# A nanobody against a response regulator domain from Elusimicrobiota

The surface this nanobody covers is built around one helix of its target, a response regulatory domain-containing protein from Elusimicrobiota. The helix exposes leucines between an aspartate near one end and an arginine at the other, with a loop on one flank and a strand on the other.

Target sequence: MKKRILIVEDEASIIDLLTLVLTREGYEVFSCQTGRDAIATIKKVHPHLVILDVMLPGLDGASIVKIMSEDETLSSIPVIITSALVESEKLFSTHPQVKAFCSKPFVLTDFVAKAKQALGD

Starting nanobody: EVQLQASGGGLVQAGGSLRLSCAASGRTSDISVMAWFRQAPGKEREFVTAILWSSDYTSYTDSVKGRFTISRDNAKNTVYLEMNSLKPEDTAVYYCATIIRDRDDNVIIRGPGDYWGQGTQVTVSS

Modelled complex:
Amino acid sequence: MKKRILIVEDEASIIDLLTLVLTREGYEVFSCQTGRDAIATIKKVHPHLVILDVMLPGLDGASIVKIMSEDETLSSIPVIITSALVESEKLFSTHPQVKAFCSKPFVLTDFVAKAKQALGD
Amino acid sequence: EVQLQASGGGLVQAGGSLRLSCAASGRTSDISVMAWFRQAPGKEREFVTAILWSSDYTSYTDSVKGRFTISRDNAKNTVYLEMNSLKPEDTAVYYCATIIRDRDDNVIIRGPGDYWGQGTQVTVSS
Repeated sequence: MKKRILIVEDEASIIDLLTLVLTREGYEVFSCQTGRDAIATIKKVHPHLVILDVMLPGLDGASIVKIMSEDETLSSIPVIITSALVESEKLFSTHPQVKAFCSKPFVLTDFVAKAKQALGD
Repeated sequence: EVQLQASGGGLVQAGGSLRLSCAASGRTSDISVMAWFRQAPGKEREFVTAILWSSDYTSYTDSVKGRFTISRDNAKNTVYLEMNSLKPEDTAVYYCATIIRDRDDNVIIRGPGDYWGQGTQVTVSS
């Protein structure tokens, strides 16, 4: 059974880049381009990992993580945070659901390794 | 539907160079990334390099950094892989790949099917 990864990212080219490499690793990959739709999409997909951009239209990544942590059905889903702003890592440093922080621009091989680690692979 | 055609492989001595090309045709307007993967005998396909269609972003696997260069020609819907200082461990079938997905505004996008060209064989003799 393939593990499911949800990418919440507003930039389509980044979604496609990550989808290409993660699909090759044997994961089923889904995406969502707004923060507004993120929680509903997580509930619909039931992902094993959420990759979450900090700066999203509608609802920001910090707010999304907070909502996930307060919902018992979502609080166990590991999250990897992505951001162009390195200083935003502090927002998530004590959050147990956040398993890694990946700054943009990505080193794809490092990103894939962190995703595998978050999934216990 | 998109079609990818990889070409330019061959036999080369260690330390030599090759240039691969991958031309895309069909529904190319939705291409946002192109990548090269390779598969050595008895191994799974592995990521080599990728380039975004509209930016300067490129990424390389560690074993090819400094030796391989990916580039693109958007007018021809083509990407190139310049391979220098080739080593026997670079021997593989090289595949180009892209992602084509349905356009959805702010909705769930199930991962699109991978599109792969036919591979081109690169053989590096010692």

Residues are numbered sequentially along each chain, without an antibody numbering scheme. All structures and changes in binding described here come from computation, with no measurement behind them.

At the start, the binder's Val33 in CDR1, Leu52 in CDR2 and Ile99 in CDR3 together cover the target's Leu17 and Leu20. The binder's Ser32 and Arg101 engage target Asp16, while framework residues lie against target Val21, Arg24 and Leu108. Each mutant is compared with the baseline, the best design up to that point.

## CDR3 and the charges around the helix

The first mutant pairs Arg101Gln with Ile109Val, both in CDR3, and predicted binding is much weaker. Arg101 lies against the target's Ala12 and forms a salt bridge with its Asp16, whereas binder Ile109 only grazes the strand around target Phe30. The mutant has no reliable pose. Glutamine cannot supply a positive charge, so the salt bridge is the likelier loss, though the two mutations are not separated.

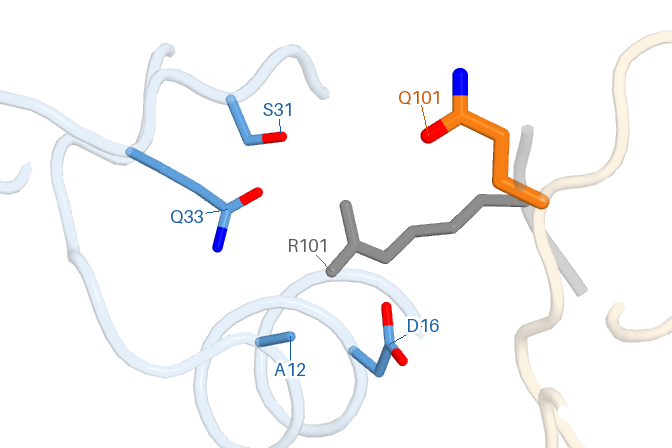
Arg101Gln laid onto the baseline pose near target Ala12 and Asp16, with the old side chain gray, the new one orange and the target's residues blue. Only one of the repeated predictions is pictured each time, with dashes for its possible hydrogen bonds; some don't hold up in repeat predictions, and the text doesn't count them.

Ile109Glu with Arg110Phe, also in CDR3, gives far weaker predicted binding, and no clear placement emerges. In the baseline, binder Arg110 pairs with the target's Glu28. The mutant removes that positive charge and adds a negative one next door, which plausibly makes the loop a poor match for an acidic neighbor.

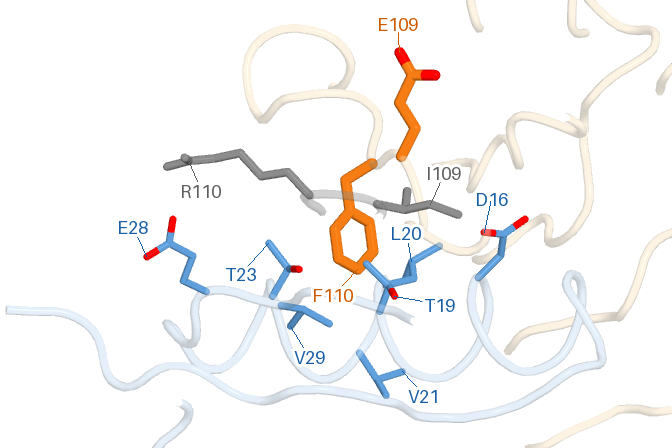
Arg110Phe and Ile109Glu laid onto the baseline pose, with target residues including Leu20, Glu28 and Val29.

## Around the leucines of the helix

With Thr98Ile, at the base of CDR3, predicted binding weakens sharply. The threonine makes only glancing contact with target Leu20, and the mutant cannot be placed with confidence. So slight a contact does not explain the result; perhaps the threonine helps shape the loop.

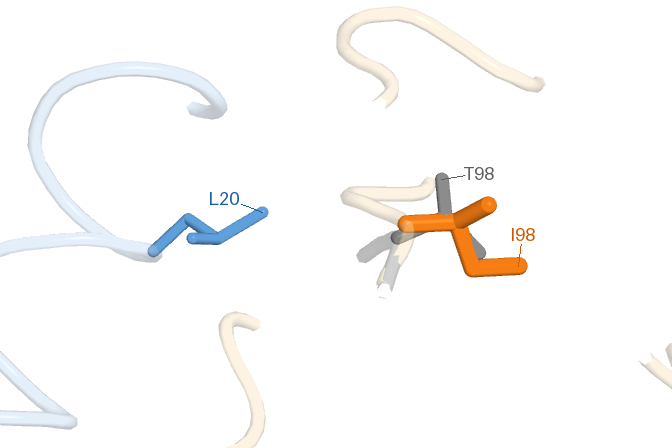
Thr98Ile laid onto the baseline pose beside target Leu20.

Leu52Trp, in CDR2, also leaves predicted binding much weaker. The leucine rests against the target's Ser13 and Leu17, while the tryptophan mutant finds no dependable pose. Both side chains are hydrophobic, so the likely difficulty is fitting a large, rigid ring system into a leucine's space.

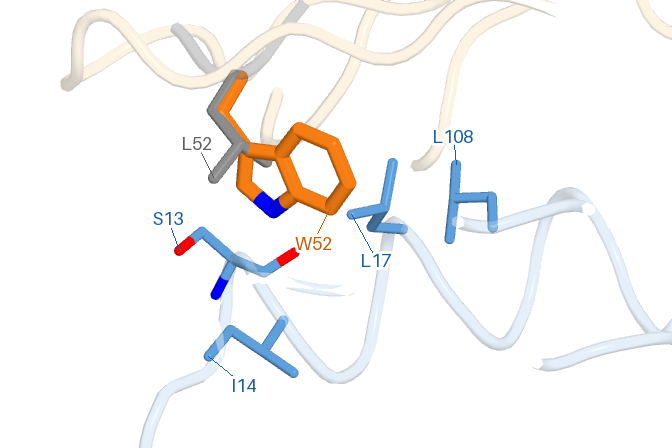
Leu52Trp laid onto the baseline pose among target Ser13, Ile14, Leu17 and Leu108.

Next come Val33Phe in CDR1 and Ile109Leu in CDR3, and predicted binding is stronger. Phe33 meets the same target residues as the valine, Asp16, Leu17 and Leu20, but offers a broader nonpolar face. Binder Leu109 still only brushes the strand. Elsewhere, the binder's Ala50, Val107 and Pro112 gain contact with target Leu17, Asp37 and Thr19, respectively. Fuller coverage of the leucines is a reasonable explanation, although credit belongs to the pair. Both mutations enter the baseline.

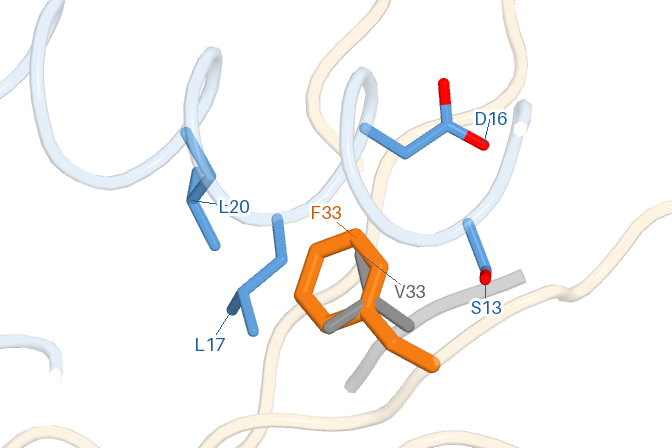
Val33Phe with target Ser13, Asp16, Leu17 and Leu20.

Combining Phe33Tyr with Arg101Leu makes predicted binding far weaker, with no trustworthy pose. Both original side chains touch target Asp16. Tyrosine brings a hydroxyl into a largely nonpolar contact, and leucine cannot keep the arginine's salt bridge, so either could be responsible.

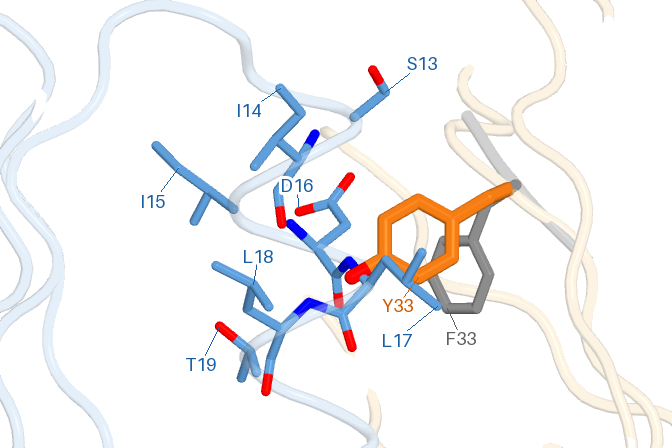
Phe33Tyr laid onto the baseline pose along the target helix from Ser13 to Thr19.

For Phe33Met alone, predicted binding is weaker. Methionine touches target Thr19 and Leu20 but gives up Asp16 and Leu17, and the nanobody shifts. Some new contacts form, including binder Leu52 with target Asp16, but binder Ser32 loses its hydrogen bond to that aspartate. A flexible chain apparently holds the helix in register less well than the flat ring does.

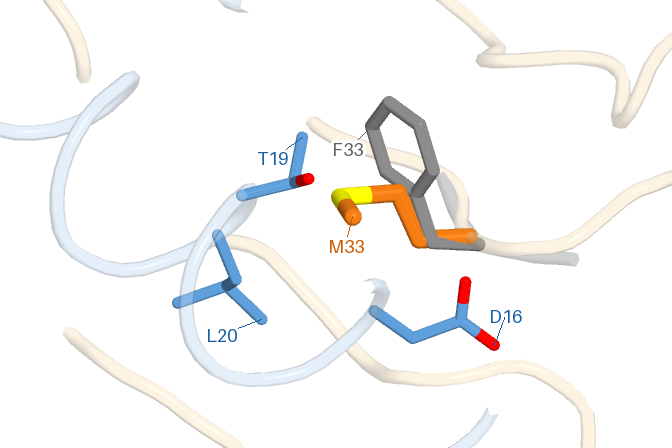
Phe33Met, with the old binder laid onto the new pose, beside target Asp16, Thr19 and Leu20.

Asp114Tyr, late in CDR3, results in much weaker predicted binding. The aspartate lies against target Leu20, which might seem to invite a more hydrophobic partner, yet the mutant's placement is uncertain. Tyrosine may be too bulky, or the aspartate may support the loop's conformation.

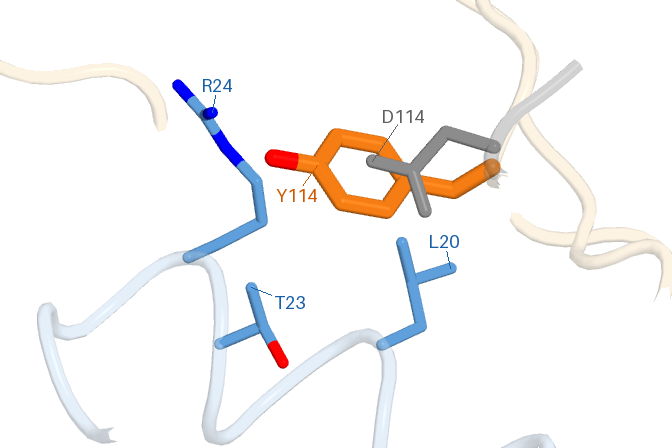
Asp114Tyr near target Leu20, Thr23 and Arg24.

## CDR3 along the strand, and CDR1 on the helix

When the binder's CDR3 takes Ile108Thr, predicted binding becomes stronger. The isoleucine makes side-chain contact with the target's Phe30, Thr41, Lys44 and Val45. Threonine exchanges these for hydrogen bonding to target Ser31, including a backbone-to-backbone link, and binder Leu109 settles against Phe30. An exposed strand offers backbone groups for pairing, and the smaller, polar residue seems to let CDR3 reach them. Thr108 is carried forward.

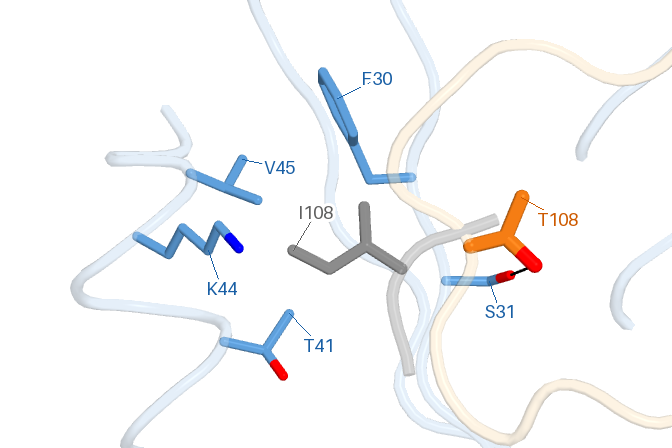
Ile108Thr with target Phe30, Ser31, Thr41, Lys44 and Val45.

Phe33Tyr together with Asp114Leu yields far weaker predicted binding and no convincing pose. Phe33 covers the target's Asp16, Leu17 and Leu20, while Asp114 now only skims Leu20. Tyrosine at 33 has appeared only alongside another mutation, so its own effect stays unresolved. Since leucine is smaller than the tyrosine tried at 114, loss of the aspartate itself may matter more than bulk.

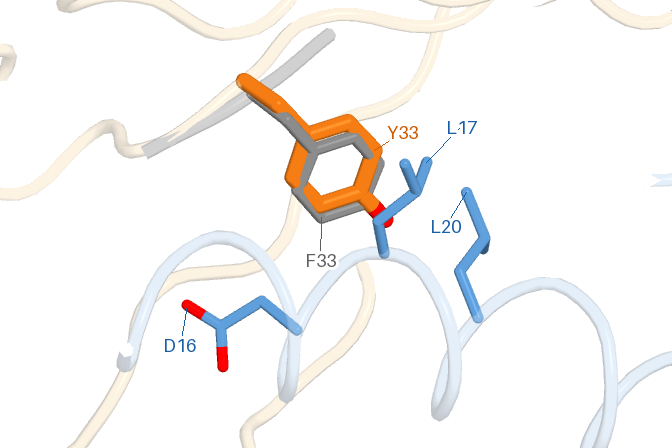
Phe33Tyr beside target Asp16, Leu17 and Leu20.

Under Arg110Tyr, predicted binding is much weaker. In this baseline the arginine no longer has a steady target contact, and the tyrosine makes none either. Nevertheless the pose moves, and the binder's Asn106 and Val107 lose their hold on target Gln33, Thr34 and Asp37. The effect looks indirect, perhaps acting through the shape or charge of CDR3.

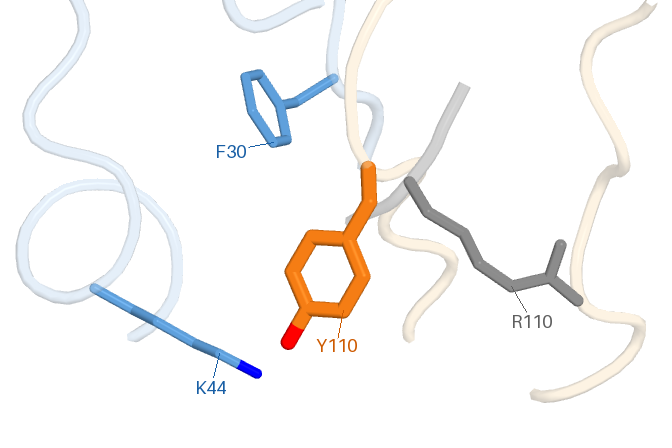
Arg110Tyr with target Phe30 and Lys44.

Phe33Asn weakens predicted binding greatly, leaving no well-defined pose. A small polar amide replaces the ring that covers target Leu17 and Leu20. That probably sacrifices hydrophobic contact and puts hydrogen-bonding groups against leucine side chains that cannot satisfy them.

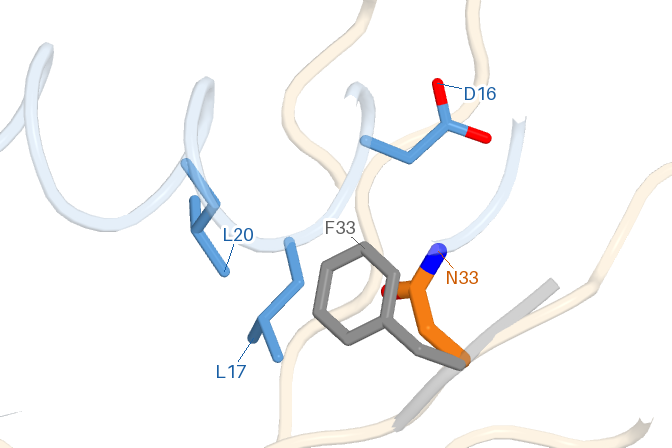
Phe33Asn laid onto the baseline pose near target Asp16, Leu17 and Leu20.

## The loops on either side of the helix

With Tyr57Met in CDR2, predicted binding comes out weaker. The tyrosine touches the target's Leu17 and Pro105 and hydrogen-bonds to the backbone of its Phe106; methionine keeps only Pro105. Binder Ser59 moves its hydrogen bond from the backbone of target Leu108 to that of Phe106, and binder Ser54 gains bonds to target Glu11 and Ser13. These gains apparently do not make up for the tyrosine.

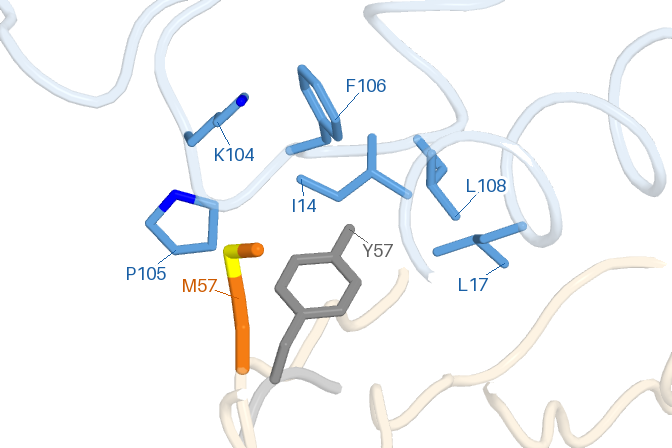
Tyr57Met with target residues including Leu17, Pro105 and Phe106.

The CDR3 pair Asn106Thr and Val107Lys makes predicted binding far weaker. Binder Asn106 pairs backbone to backbone with target Gln33 and touches Thr34, while binder Val107 lies against target Cys32 and Asp37. Neither replacement keeps a steady contact, so lysine gains no lasting salt bridge from the nearby aspartate. Binder Thr108 also loses its bonds to target Ser31, suggesting that this stretch engages the strand as a unit.

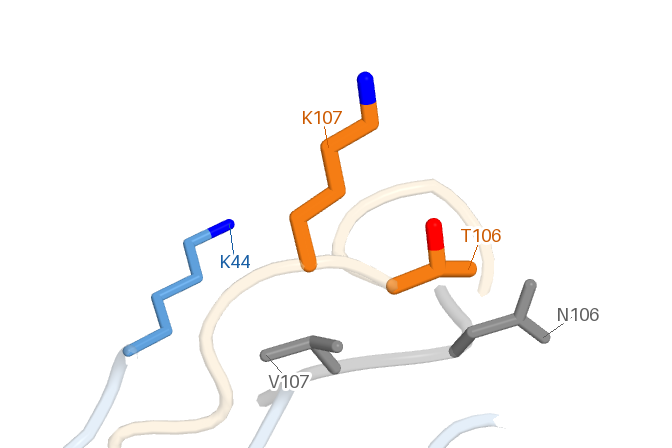
Asn106Thr and Val107Lys, with the old binder laid onto the new pose, near target Lys44.

Tyr57Arg in CDR2, combined with Gly111Pro in CDR3, gives stronger predicted binding. Arginine abandons the tyrosine's contacts and just grazes target Lys104, and position 111 has no steady target contact before or after. Binder Val107 loses target Asp37. Ser54 and Ser59 make the same new hydrogen bonds as in the Tyr57Met mutant, so those bonds alone cannot explain the gain. Proline may stiffen CDR3 in a useful shape, or arginine may suit the acidic surface, but neither is tested alone. Both join the baseline.

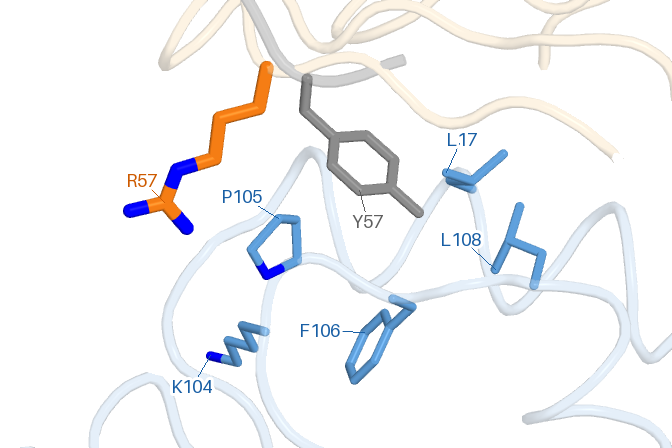
Tyr57Arg with target residues including Leu17, Lys104 and Phe106.

For Ser54Leu with Arg57Ala, both in CDR2, predicted binding is much weaker. Leucine cannot reproduce the serine's hydrogen bonds to target Glu11 and Ser13, and neither new residue holds a steady contact. The pose shifts, separating binder Ser59, Arg103 and Leu109 from target Phe106, Gln33 and Phe30, respectively. Losing the serine's hydroxyl is a plausible cause, though the arginine's charge goes too.

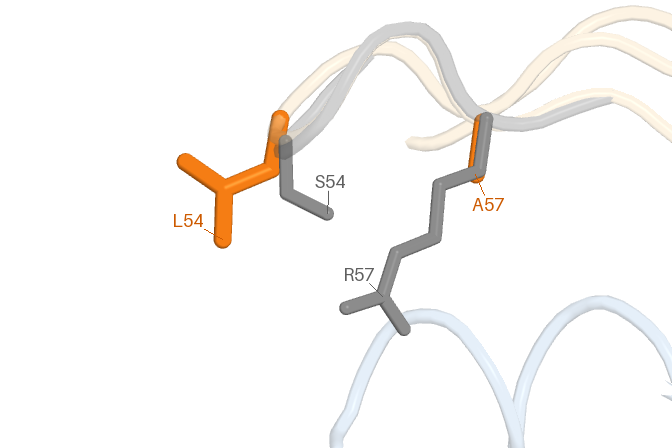
Ser54Leu and Arg57Ala, with the old binder laid onto the new pose and no target residue close enough to draw.

## The aspartate, the leucines and the strand

Arg101Phe, in CDR3, produces far weaker predicted binding and no reliable pose. The arginine lies against target Ile15 and forms its salt bridge with Asp16. A phenyl ring could offer nonpolar contact but cannot pair with a carboxylate. This single mutation supports what the earlier glutamine and leucine mutants suggested: position 101 probably needs its positive charge.

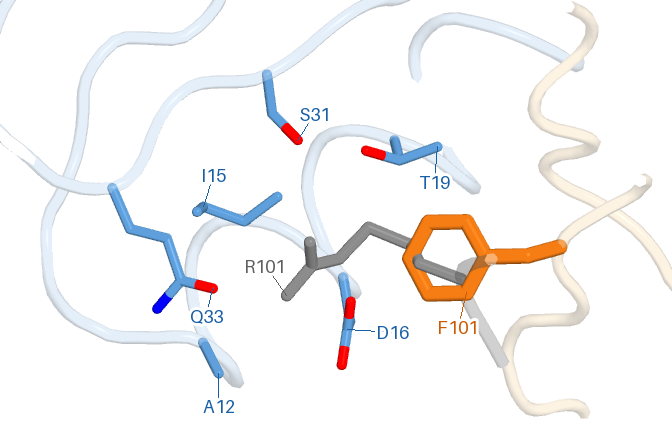
Arg101Phe laid onto the baseline pose, with target residues including Ala12, Ile15 and Asp16.

With Phe33Ala and Thr108Ile together, predicted binding is much weaker, and the binder cannot be confidently placed. Alanine removes the ring that covers target Leu17 and Leu20, while isoleucine undoes the mutation that brought hydrogen bonding to target Ser31. Both probably cost something, in unknown proportions.

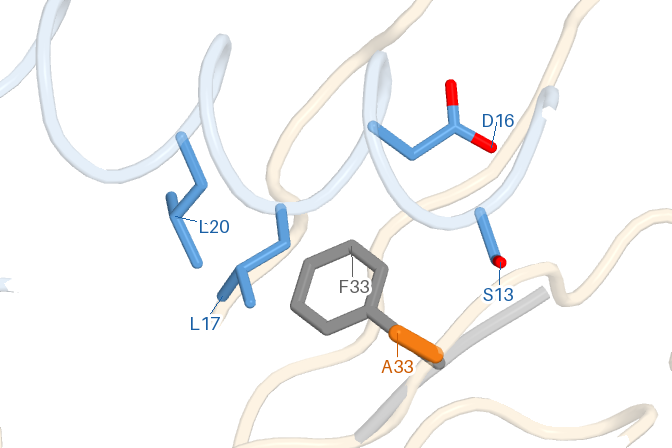
Phe33Ala laid onto the baseline pose near target Ser13, Asp16, Leu17 and Leu20.

## What the target asks of a binder

The best design carries Val33Phe, Tyr57Arg, Ile108Thr, Ile109Leu and Gly111Pro. Its modelled interface is confident, and its predicted binding is much stronger than that of the starting nanobody.

Final nanobody: EVQLQASGGGLVQAGGSLRLSCAASGRTSDISFMAWFRQAPGKEREFVTAILWSSDRTSYTDSVKGRFTISRDNAKNTVYLEMNSLKPEDTAVYYCATIIRDRDDNVTLRPPGDYWGQGTQVTVSS

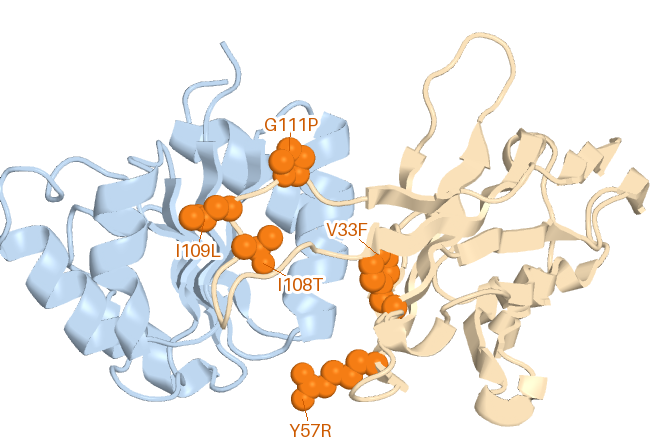
The final complex, with the target pale blue, the binder pale orange and side chains that differ from the start shown as orange spheres.

The predictions favor a well-fitted hydrophobic cover for the target's Leu17 and Leu20. Phenylalanine at binder position 33 sits at its center, supported by Phe37, Ala50, Leu52 and Ile99. Target Asp16 is best served by a positive partner, binder Arg101, with hydrogen bonding from Ser32.

Around that core, the predictions favor small polar side chains and backbone pairing. The binder's Asn106 and Thr108 bond to target Gln33 and Ser31, with binder Leu109 against Phe30. On the other flank, binder Ser54 bonds to target Glu11 and Ser13, and Ser59 to the backbone of target Phe106. Arg57 and Pro111 are supported only as a pair.

The predictions argue against a flexible or polar residue at binder position 33, tryptophan at 52 and a neutral residue at 101. They also discourage replacing the binder's Thr98, Arg110 or Asp114 with larger or more hydrophobic residues. These three make little or no direct contact with the target, yet every mutant that alters one has much weaker predicted binding.